# An antibody Fv against a Sulfolobaceae DUF1905 protein

The starting design was a 223-residue antibody Fv that sat across strands, loops and a helical patch of a DUF1905 domain-containing protein from Sulfolobaceae. Every structure and outcome here reflects a prediction model's view of the interface, and none is a lab result.

Target sequence: MALSMPLVIPKRKIYRGHKGSYEFYVIYIPQDFNNLLPIPAFVSIIYNNETIKVGVKKPFKVGRVKYAVILPKELAPIWDKIMQENKEVILVLEPVST

Starting design: VH: QVQLQESGPGLVKPSETLSLTCTVSGFPVSRGNWHWVRQAPGKGLEWLGVILPLGITNYNTPFTSRLTISVDTSKNQFSLKLSSVTAADTAVYYCARNHYGGFDHWGQGTLVTVSS VL: EIVLTQSPDFQSVTPKEKVTITCRASQSVSTELHWYQQKPDQSPKLLIKHASTLMSGIPSRFSGSGSGTDFTLTINSLEAEDAATYYCQQNNNNTITFGQGTKLEIK

Backbone model:
Amino acid sequence: MALSMPLVIPKRKIYRGHKGSYEFYVIYIPQDFNNLLPIPAFVSIIYNNETIKVGVKKPFKVGRVKYAVILPKELAPIWDKIMQENKEVILVLEPVST
Amino acid sequence: QVQLQESGPGLVKPSETLSLTCTVSGFPVSRGNWHWVRQAPGKGLEWLGVILPLGITNYNTPFTSRLTISVDTSKNQFSLKLSSVTAADTAVYYCARNHYGGFDHWGQGTLVTVSS
Amino acid sequence: EIVLTQSPDFQSVTPKEKVTITCRASQSVSTELHWYQQKPDQSPKLLIKHASTLMSGIPSRFSGSGSGTDFTLTINSLEAEDAATYYCQQNNNNTITFGQGTKLEIK
């Protein structure tokens, strides 16, 4: 069983992507963290002086070596505000106990 | 149902360390955003700092060298230590929680006087 | 540091009148601006979050508006129990700051 240590990744930006007419919000994970990456993970975003709980997500591989997490559209106003301000966040990933 | 209550000495001598504890009930201290805010007599509110889940802290700039905020999960408490106090640190000290927005829960406040 | 400047510092008001308190930020805080009421010897009470969202249990005579740098708290028919000090507060960078406060009294 993997260790239950959280992974804390600073200085992340949120991006808005699309596939056809379908839009989504995504946050990328630097490849340096690949060996520690919990899949699936409890995901949180730290922005300003708040922790925003995203929930259980499955990080997925993009391109050759990078992973990403899809962020919930239900929180789009928060993601849009962070993106409009061009601010960085902290991404937190915790192992899911099964 | 979340409740916060400050406790600690009401009198601290200059140059010593002010130490306060906030007891949290109705919510796990490990999962919240916990703040200290103070108010000098007759003055406005001043934010001191926050401790977030996983022990991540952020302190107001004037206090970065003197302030420590920590969590004790076994007692469901978080605490404040402010070193090298002067008369300027005399205030009512509040603990508070934010939950997506402003401070929605506050302790009742405790007066700390710094006096010889 | 984002400085919040409230106006007025003090106001004496007749019951049933409309009261407007302003808060101006030295730089944009988007909608991350919150309003509190504090009565003597009590903890602050959150009235409005995110500029305009009224907290549960707060009377509908309270409302908030604004974004960016200019914000307004309105009490649309002052009641005697509204005598208090009001604070704005921002959380749109690393440092949380409060306005200096606006004290309302009843004539």

HC and LC mark the binder's heavy and light chains, and numbering runs sequentially along each chain, without an antibody numbering scheme.

Both chains converged on target loop residue N49. HC W47, V50 and L52 and LC I96 packed against it, while HC N58, LC N91 and the LC N94 backbone hydrogen-bonded to it. To one side, CDR-H2 lay over target strand residues I46 and T51. To the other, CDR-L1 met the helical target residues K81 and E85. Each candidate was built on and compared with the current lead, initially this starting design.

## Around target N49 and E50

The first candidate carried LC I96->W, and its predicted affinity fell sharply. In CDR-L3, the isoleucine had rested against target N49. With tryptophan there, the binder could not be placed reliably, leaving no new contacts to interpret. A plausible reading is that the indole was too bulky for a spot where both chains closed around one target residue.

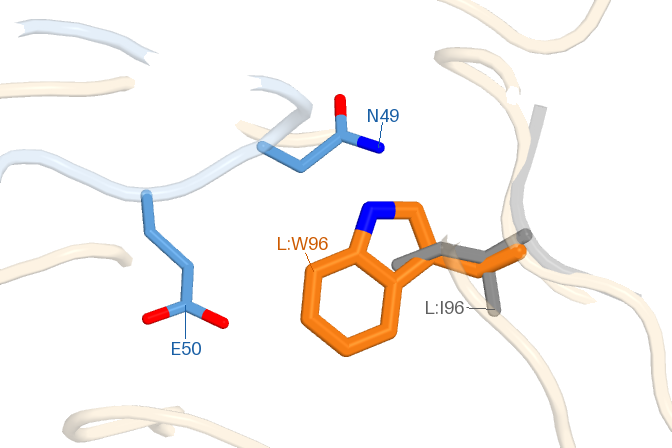
LC I96->W laid onto the earlier design's pose near target N49 and E50, with the old side chain gray, the new one orange and target residues blue. Only one of the repeated predictions is pictured each time, with dashes for its possible hydrogen bonds; the text counts only contacts that most of the models share.

In the model, HC H35->T appeared to leave the binder worse at binding the target. This CDR-H1 histidine had only grazed target N49, yet the threonine variant had no dependable docking arrangement. The position usually lies near the junction of the two variable domains, so the histidine may have supported the shape of the site.

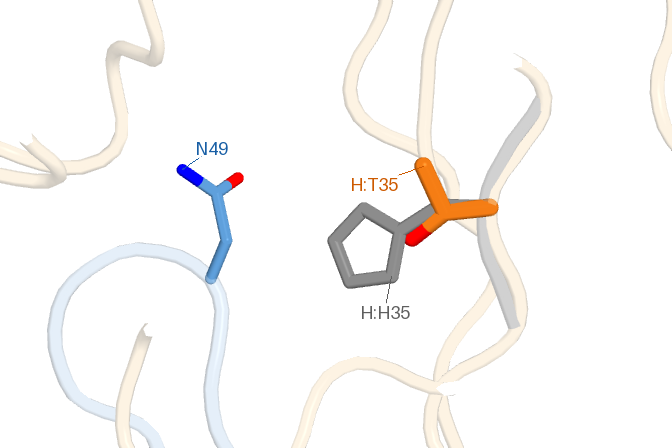
HC H35->T laid onto the earlier design's pose, beside target N49.

With HC Y100->I, the binder was predicted to grip the target about as well as before. The CDR-H3 tyrosine had packed against target I78, whereas isoleucine made only glancing contact with target E50 and I78. That suggested the ring's packing contributed little overall. The starting design remained the current lead.

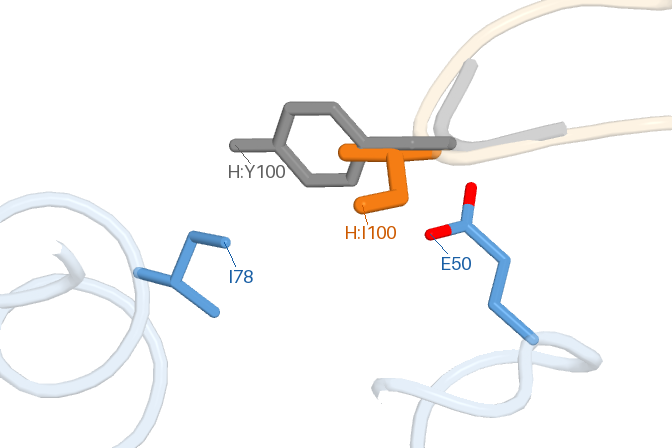
HC Y100->I with target E50 and I78.

Under HC V50->S together with LC N91->T, the modelled interface became weaker. HC V50 in CDR-H2 had packed against target N49. LC N91 in CDR-L3 had hydrogen-bonded to that same residue and held target N48 through packing and a backbone hydrogen bond. The variant's placement was too uncertain to read. Shortening two side chains around this loop probably loosened the fit, but the blame could not be assigned to either edit.

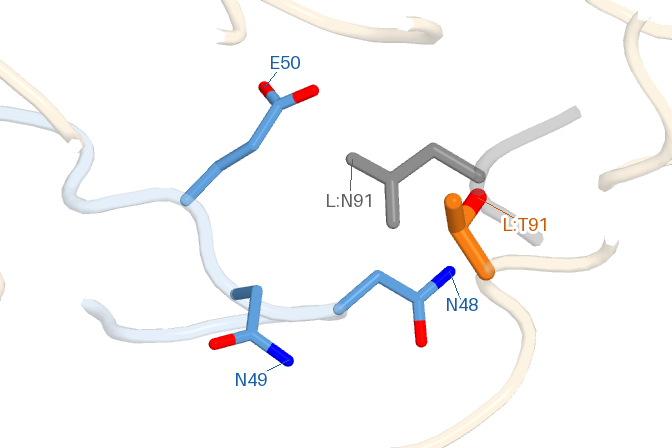
LC N91->T with target N48, N49 and E50.

## CDR-L1 and CDR-L3

Predicted affinity for the LC E32->N variant rose sharply. The CDR-L1 glutamate had packed against target K81 and formed a salt bridge with it, but it also sat near the like-charged target E50. Asparagine instead hydrogen-bonded to target Y47, K81 and E85. Elsewhere, LC N92 gained a hydrogen bond to target K87, LC H50 packed against target K81, and HC L52 against target E50.

A neutral amide can both donate and accept hydrogen bonds, which probably suited this patch of mixed charge better than a carboxylate did, even at the price of a salt bridge. This candidate became the current lead.

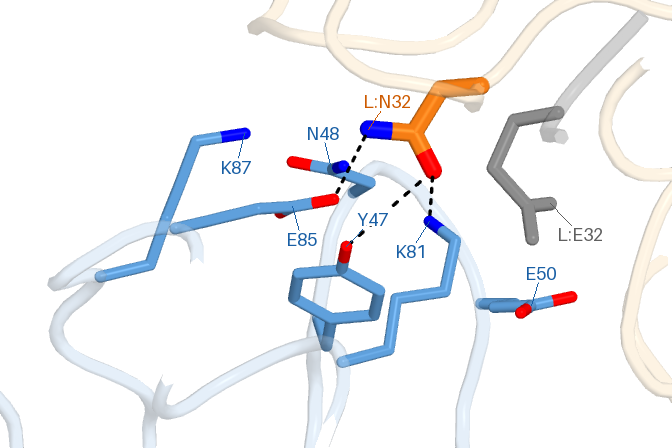
LC E32->N among target Y47, N48, E50, K81, E85 and K87.

LC I96->F appeared, in the model, to make the binder much worse at binding. Isoleucine had again been packed against target N49, and the aromatic replacement again left the complex without a trustworthy pose. Phenylalanine is as hydrophobic a choice as one could want, so the likely problem, as with tryptophan, was fitting a broad, rigid ring into this space.

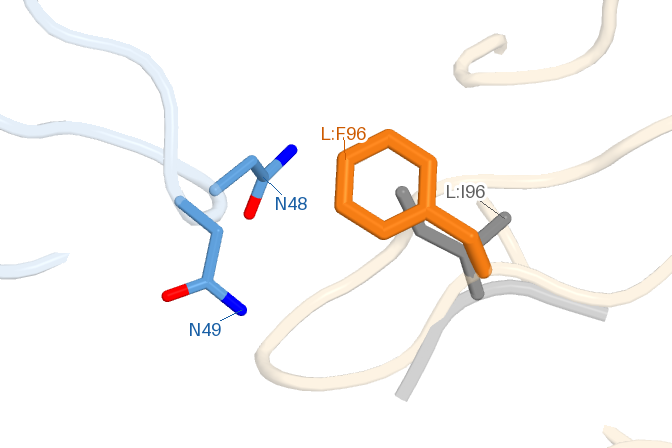
LC I96->F beside target N48 and N49.

## CDR-H2, CDR-L2 and CDR-H1

With HC P53->L, the binder was expected to grip the target better. Proline in CDR-H2 had packed against target T51, and leucine kept that contact while reaching target V92. HC N33 also gained a hydrogen bond to target T51, and HC I56 settled against target V8. The longer aliphatic side chain probably covered the strand surface more fully, and removing proline may have let the loop adjust. The edit joined LC E32->N in the current lead.

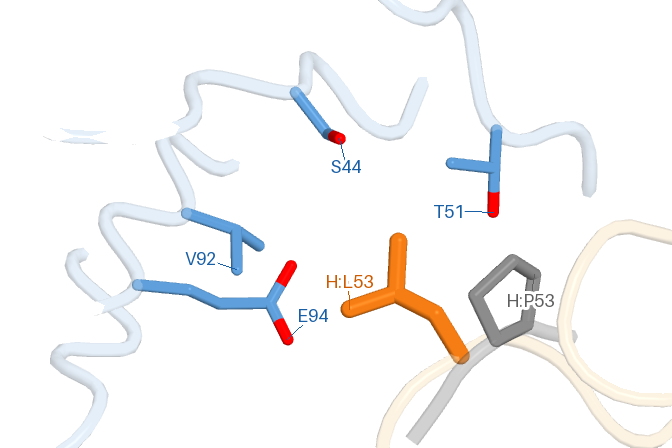
HC P53->L with target S44, T51, V92 and E94.

Under LC H50->W, the computed interface became far weaker. Histidine in CDR-L2 had only brushed target K81 in the current lead, and tryptophan packed against it properly. HC W47 and N98 also gained packing on target N49 and E50, respectively. However, LC N32 lost its hydrogen bonds to target K81 and E85, and LC N92 lost its bond to target K87. The large ring seemed to buy contact area by disrupting a more valuable polar network.

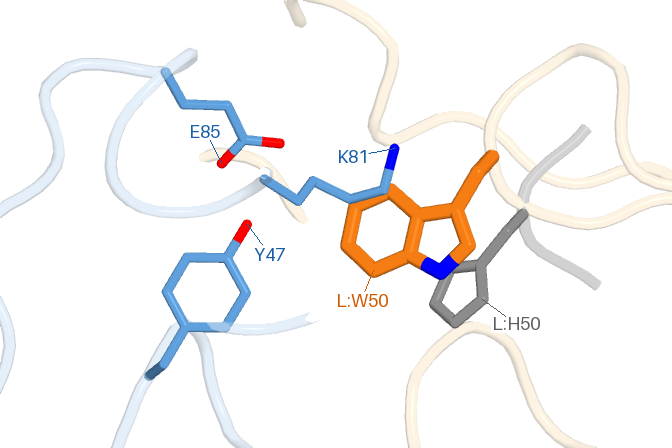
LC H50->W near target Y47, K81 and E85.

For the candidate combining HC N33->H and HC L53->V, predicted affinity dropped steeply. Histidine in CDR-H1 kept the asparagine's packing on target E50 and T51 and its hydrogen bonds to the latter. Valine gave up leucine's packing on target T51 and V92 and only skimmed target I46. Also lost were HC L54's contact with target E94, the HC Y100 backbone bond to target E50, and LC N91's bond to the target N48 backbone. Valine's shorter reach was the visible local change, but the larger histidine could also have shifted the fit, and neither edit was tested alone.

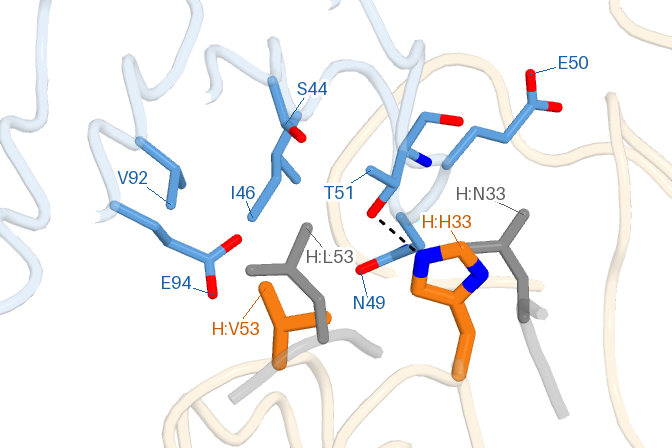
HC N33->H and HC L53->V with target S44, I46, N49, E50, T51, V92 and E94.

## Contacts with target E50, E85 and N49

In the model, HC R31->E plus HC N98->Y left the binder worse at binding. At HC position 31 in CDR-H1, arginine and glutamate alike scarcely reached target K53, so reversing the charge produced no salt bridge. In CDR-H3, tyrosine packed against target E50, where asparagine had lightly touched target N49 and E50.

HC W47 gained packing on target N49 and LC N93 a hydrogen bond to target K87. Against that, HC Y100 lost its packing on target I52, and LC N94 its backbone bond to target N49. This mixed exchange did not single out a cause.

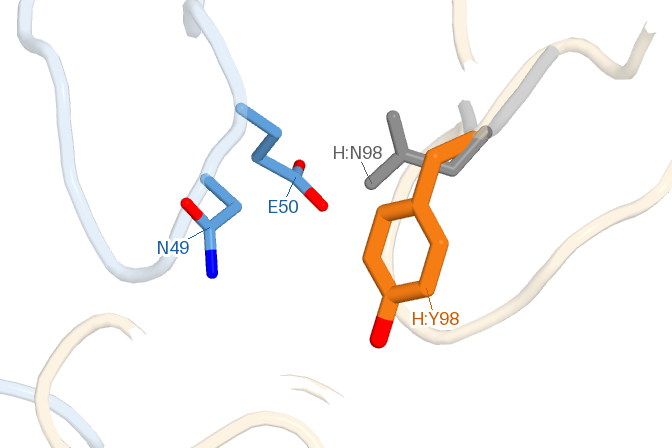
HC N98->Y beside target N49 and E50.

With LC S30->R, the binder's predicted grip was much worse. The CDR-L1 serine had both hydrogen-bonded to and packed against target E85. Arginine kept only the packing and brought its positive charge close to target K87, which lost its hydrogen bond from LC N92. Placing arginine near a glutamate can look attractive, but here repulsion from the neighbouring lysine probably dominated.

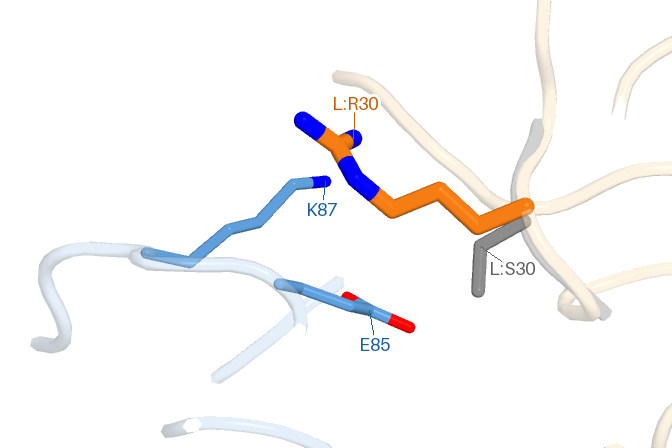
LC S30->R with target E85 and K87.

Under HC N58->H, the modelled interface weakened. Both residues at this CDR-H2 position hydrogen-bonded to target N49, so the contacts did not explain the difference. The current lead kept its asparagine.

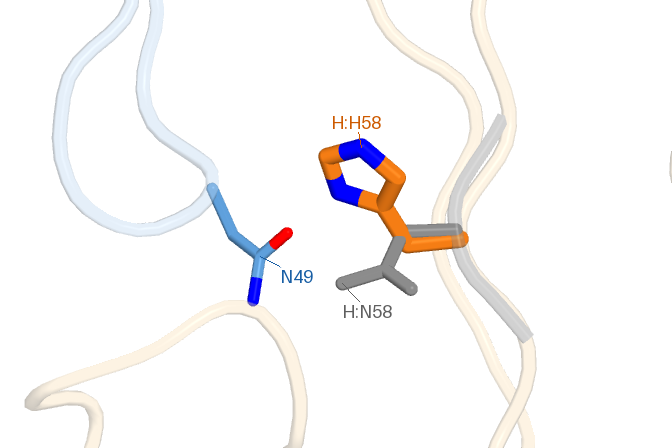
HC N58->H beside target N49.

Predicted affinity went up for the candidate pairing HC Y100->G with LC S30->F. Glycine kept the backbone hydrogen bond to target E50 while giving up tyrosine's packing on target I52 and I78. Phenylalanine packed against target E85 without serine's hydrogen bond, and HC N33 lost its packing on target T51.

These losses offered no direct explanation for the gain. Glycine may have eased the CDR-H3 backbone, or phenylalanine may have covered the helical surface without putting a charge near target K87. Neither edit was isolated, and both were carried into the current lead.

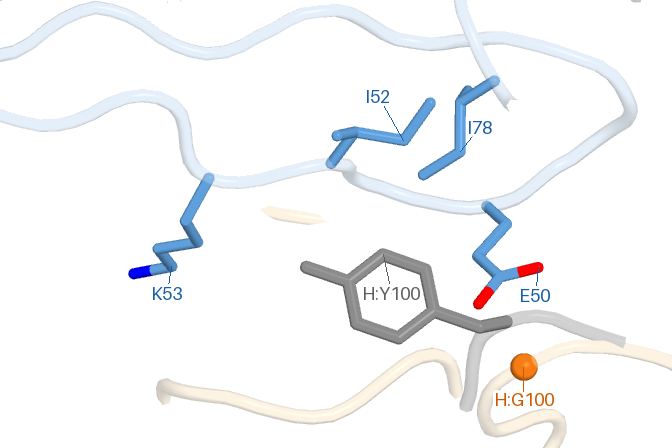
HC Y100->G with target E50, I52, K53 and I78.

## The strand surface and the helical patch

HC G100->N appeared to leave the binder no better or worse at binding in the model. Asparagine made the same backbone hydrogen bond to target E50 and added nothing else. Together with the earlier isoleucine candidate, this suggested that the side chain here mattered little. Glycine stayed in the current lead.

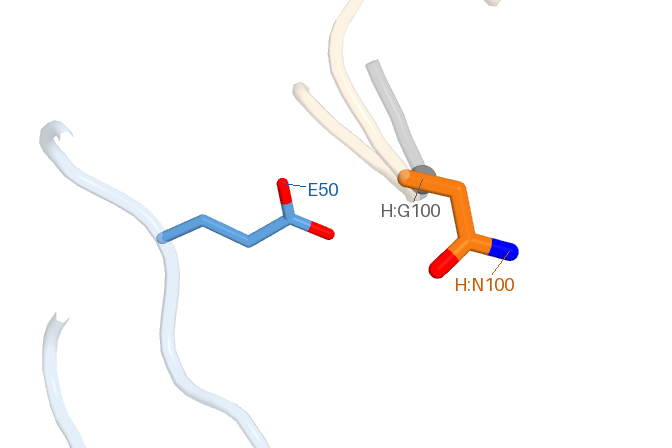
HC G100->N beside target E50.

With HC L53->I, the computed grip on the target was about the same. Leucine had packed against target I46, T51 and V92, and isoleucine retained the latter two. Reaching target V92 may have been the useful feature, since both isomers did so, while proline and the valine of the earlier double edit did not. Leucine was retained.

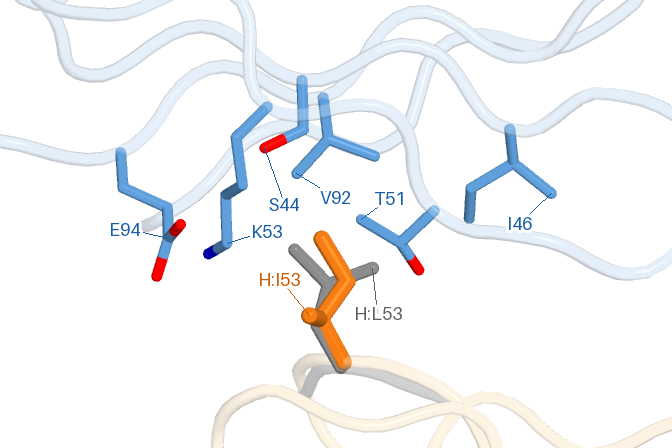
HC L53->I among target S44, I46, T51, K53, V92 and E94.

Under LC N32->V and LC N93->E together, the predicted interface became much weaker. In the current lead, LC N32 hydrogen-bonded to target N48, K81 and E85, and valine, with no polar side-chain atoms, merely brushed them. LC N93 in CDR-L3 had made a backbone hydrogen bond to target N48 and packed against target K87, whereas glutamate lay only loosely against that loop.

The hydrogen bonds from LC N92 to target K87 and from the HC G100 backbone to target E50 also disappeared, as did HC L53's packing on target I46, though HC N98 gained packing on target E50. Losing the amide at LC position 32 was a plausible cause, but its effect could not be separated from that of the new glutamate.

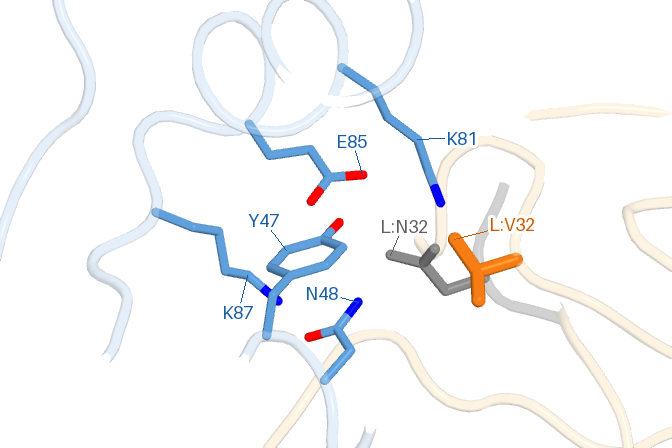
LC N32->V with target Y47, N48, K81, E85 and K87.

## The whole interface

The best design overall carried LC E32->N, HC P53->L, HC Y100->G and LC S30->F. It was predicted to bind far better than the starting design, and its interface was modelled with confidence.

Final design: VH: QVQLQESGPGLVKPSETLSLTCTVSGFPVSRGNWHWVRQAPGKGLEWLGVILLLGITNYNTPFTSRLTISVDTSKNQFSLKLSSVTAADTAVYYCARNHGGGFDHWGQGTLVTVSS VL: EIVLTQSPDFQSVTPKEKVTITCRASQSVFTNLHWYQQKPDQSPKLLIKHASTLMSGIPSRFSGSGSGTDFTLTINSLEAEDAATYYCQQNNNNTITFGQGTKLEIK

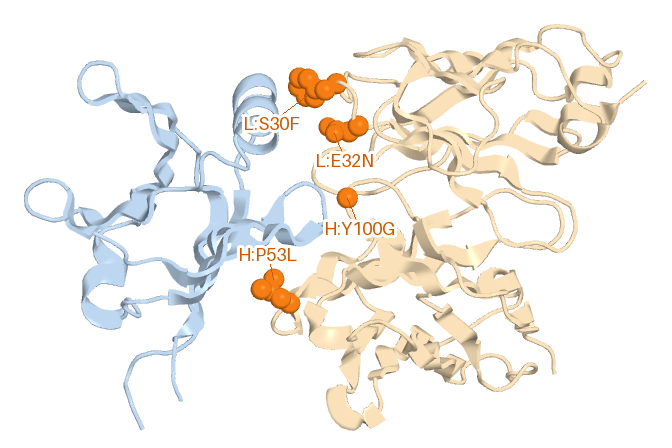
The whole final complex, with the target pale blue, the binder pale orange and side chains that differ from the start shown as orange spheres.

The predictions favored a close fit around target N48 and N49, with aliphatic packing from HC V50, HC L52 and LC I96, and hydrogen bonds from HC N58, LC N91 and the CDR-L3 backbone. They disfavored aromatic rings at LC position 96, threonine in place of HC H35 and histidine in place of HC N58.

At target K81, E85 and K87, they favored a neutral, hydrogen-bonding asparagine at LC position 32, the edit behind the largest predicted gain. Every candidate that lost the hydrogen bond from LC N92 to target K87 fared far worse, although other contacts changed each time. Tryptophan at LC position 50 and arginine at LC position 30 were the choices to avoid, while uncharged phenylalanine was accommodated at the latter.

Along the strands, the predictions favored leucine or isoleucine at HC position 53, reaching target T51 and V92, alongside packing from HC L54 and I56 and hydrogen bonds from HC N33. HC position 100 could bond to target E50 through its backbone and appeared to need no large side chain.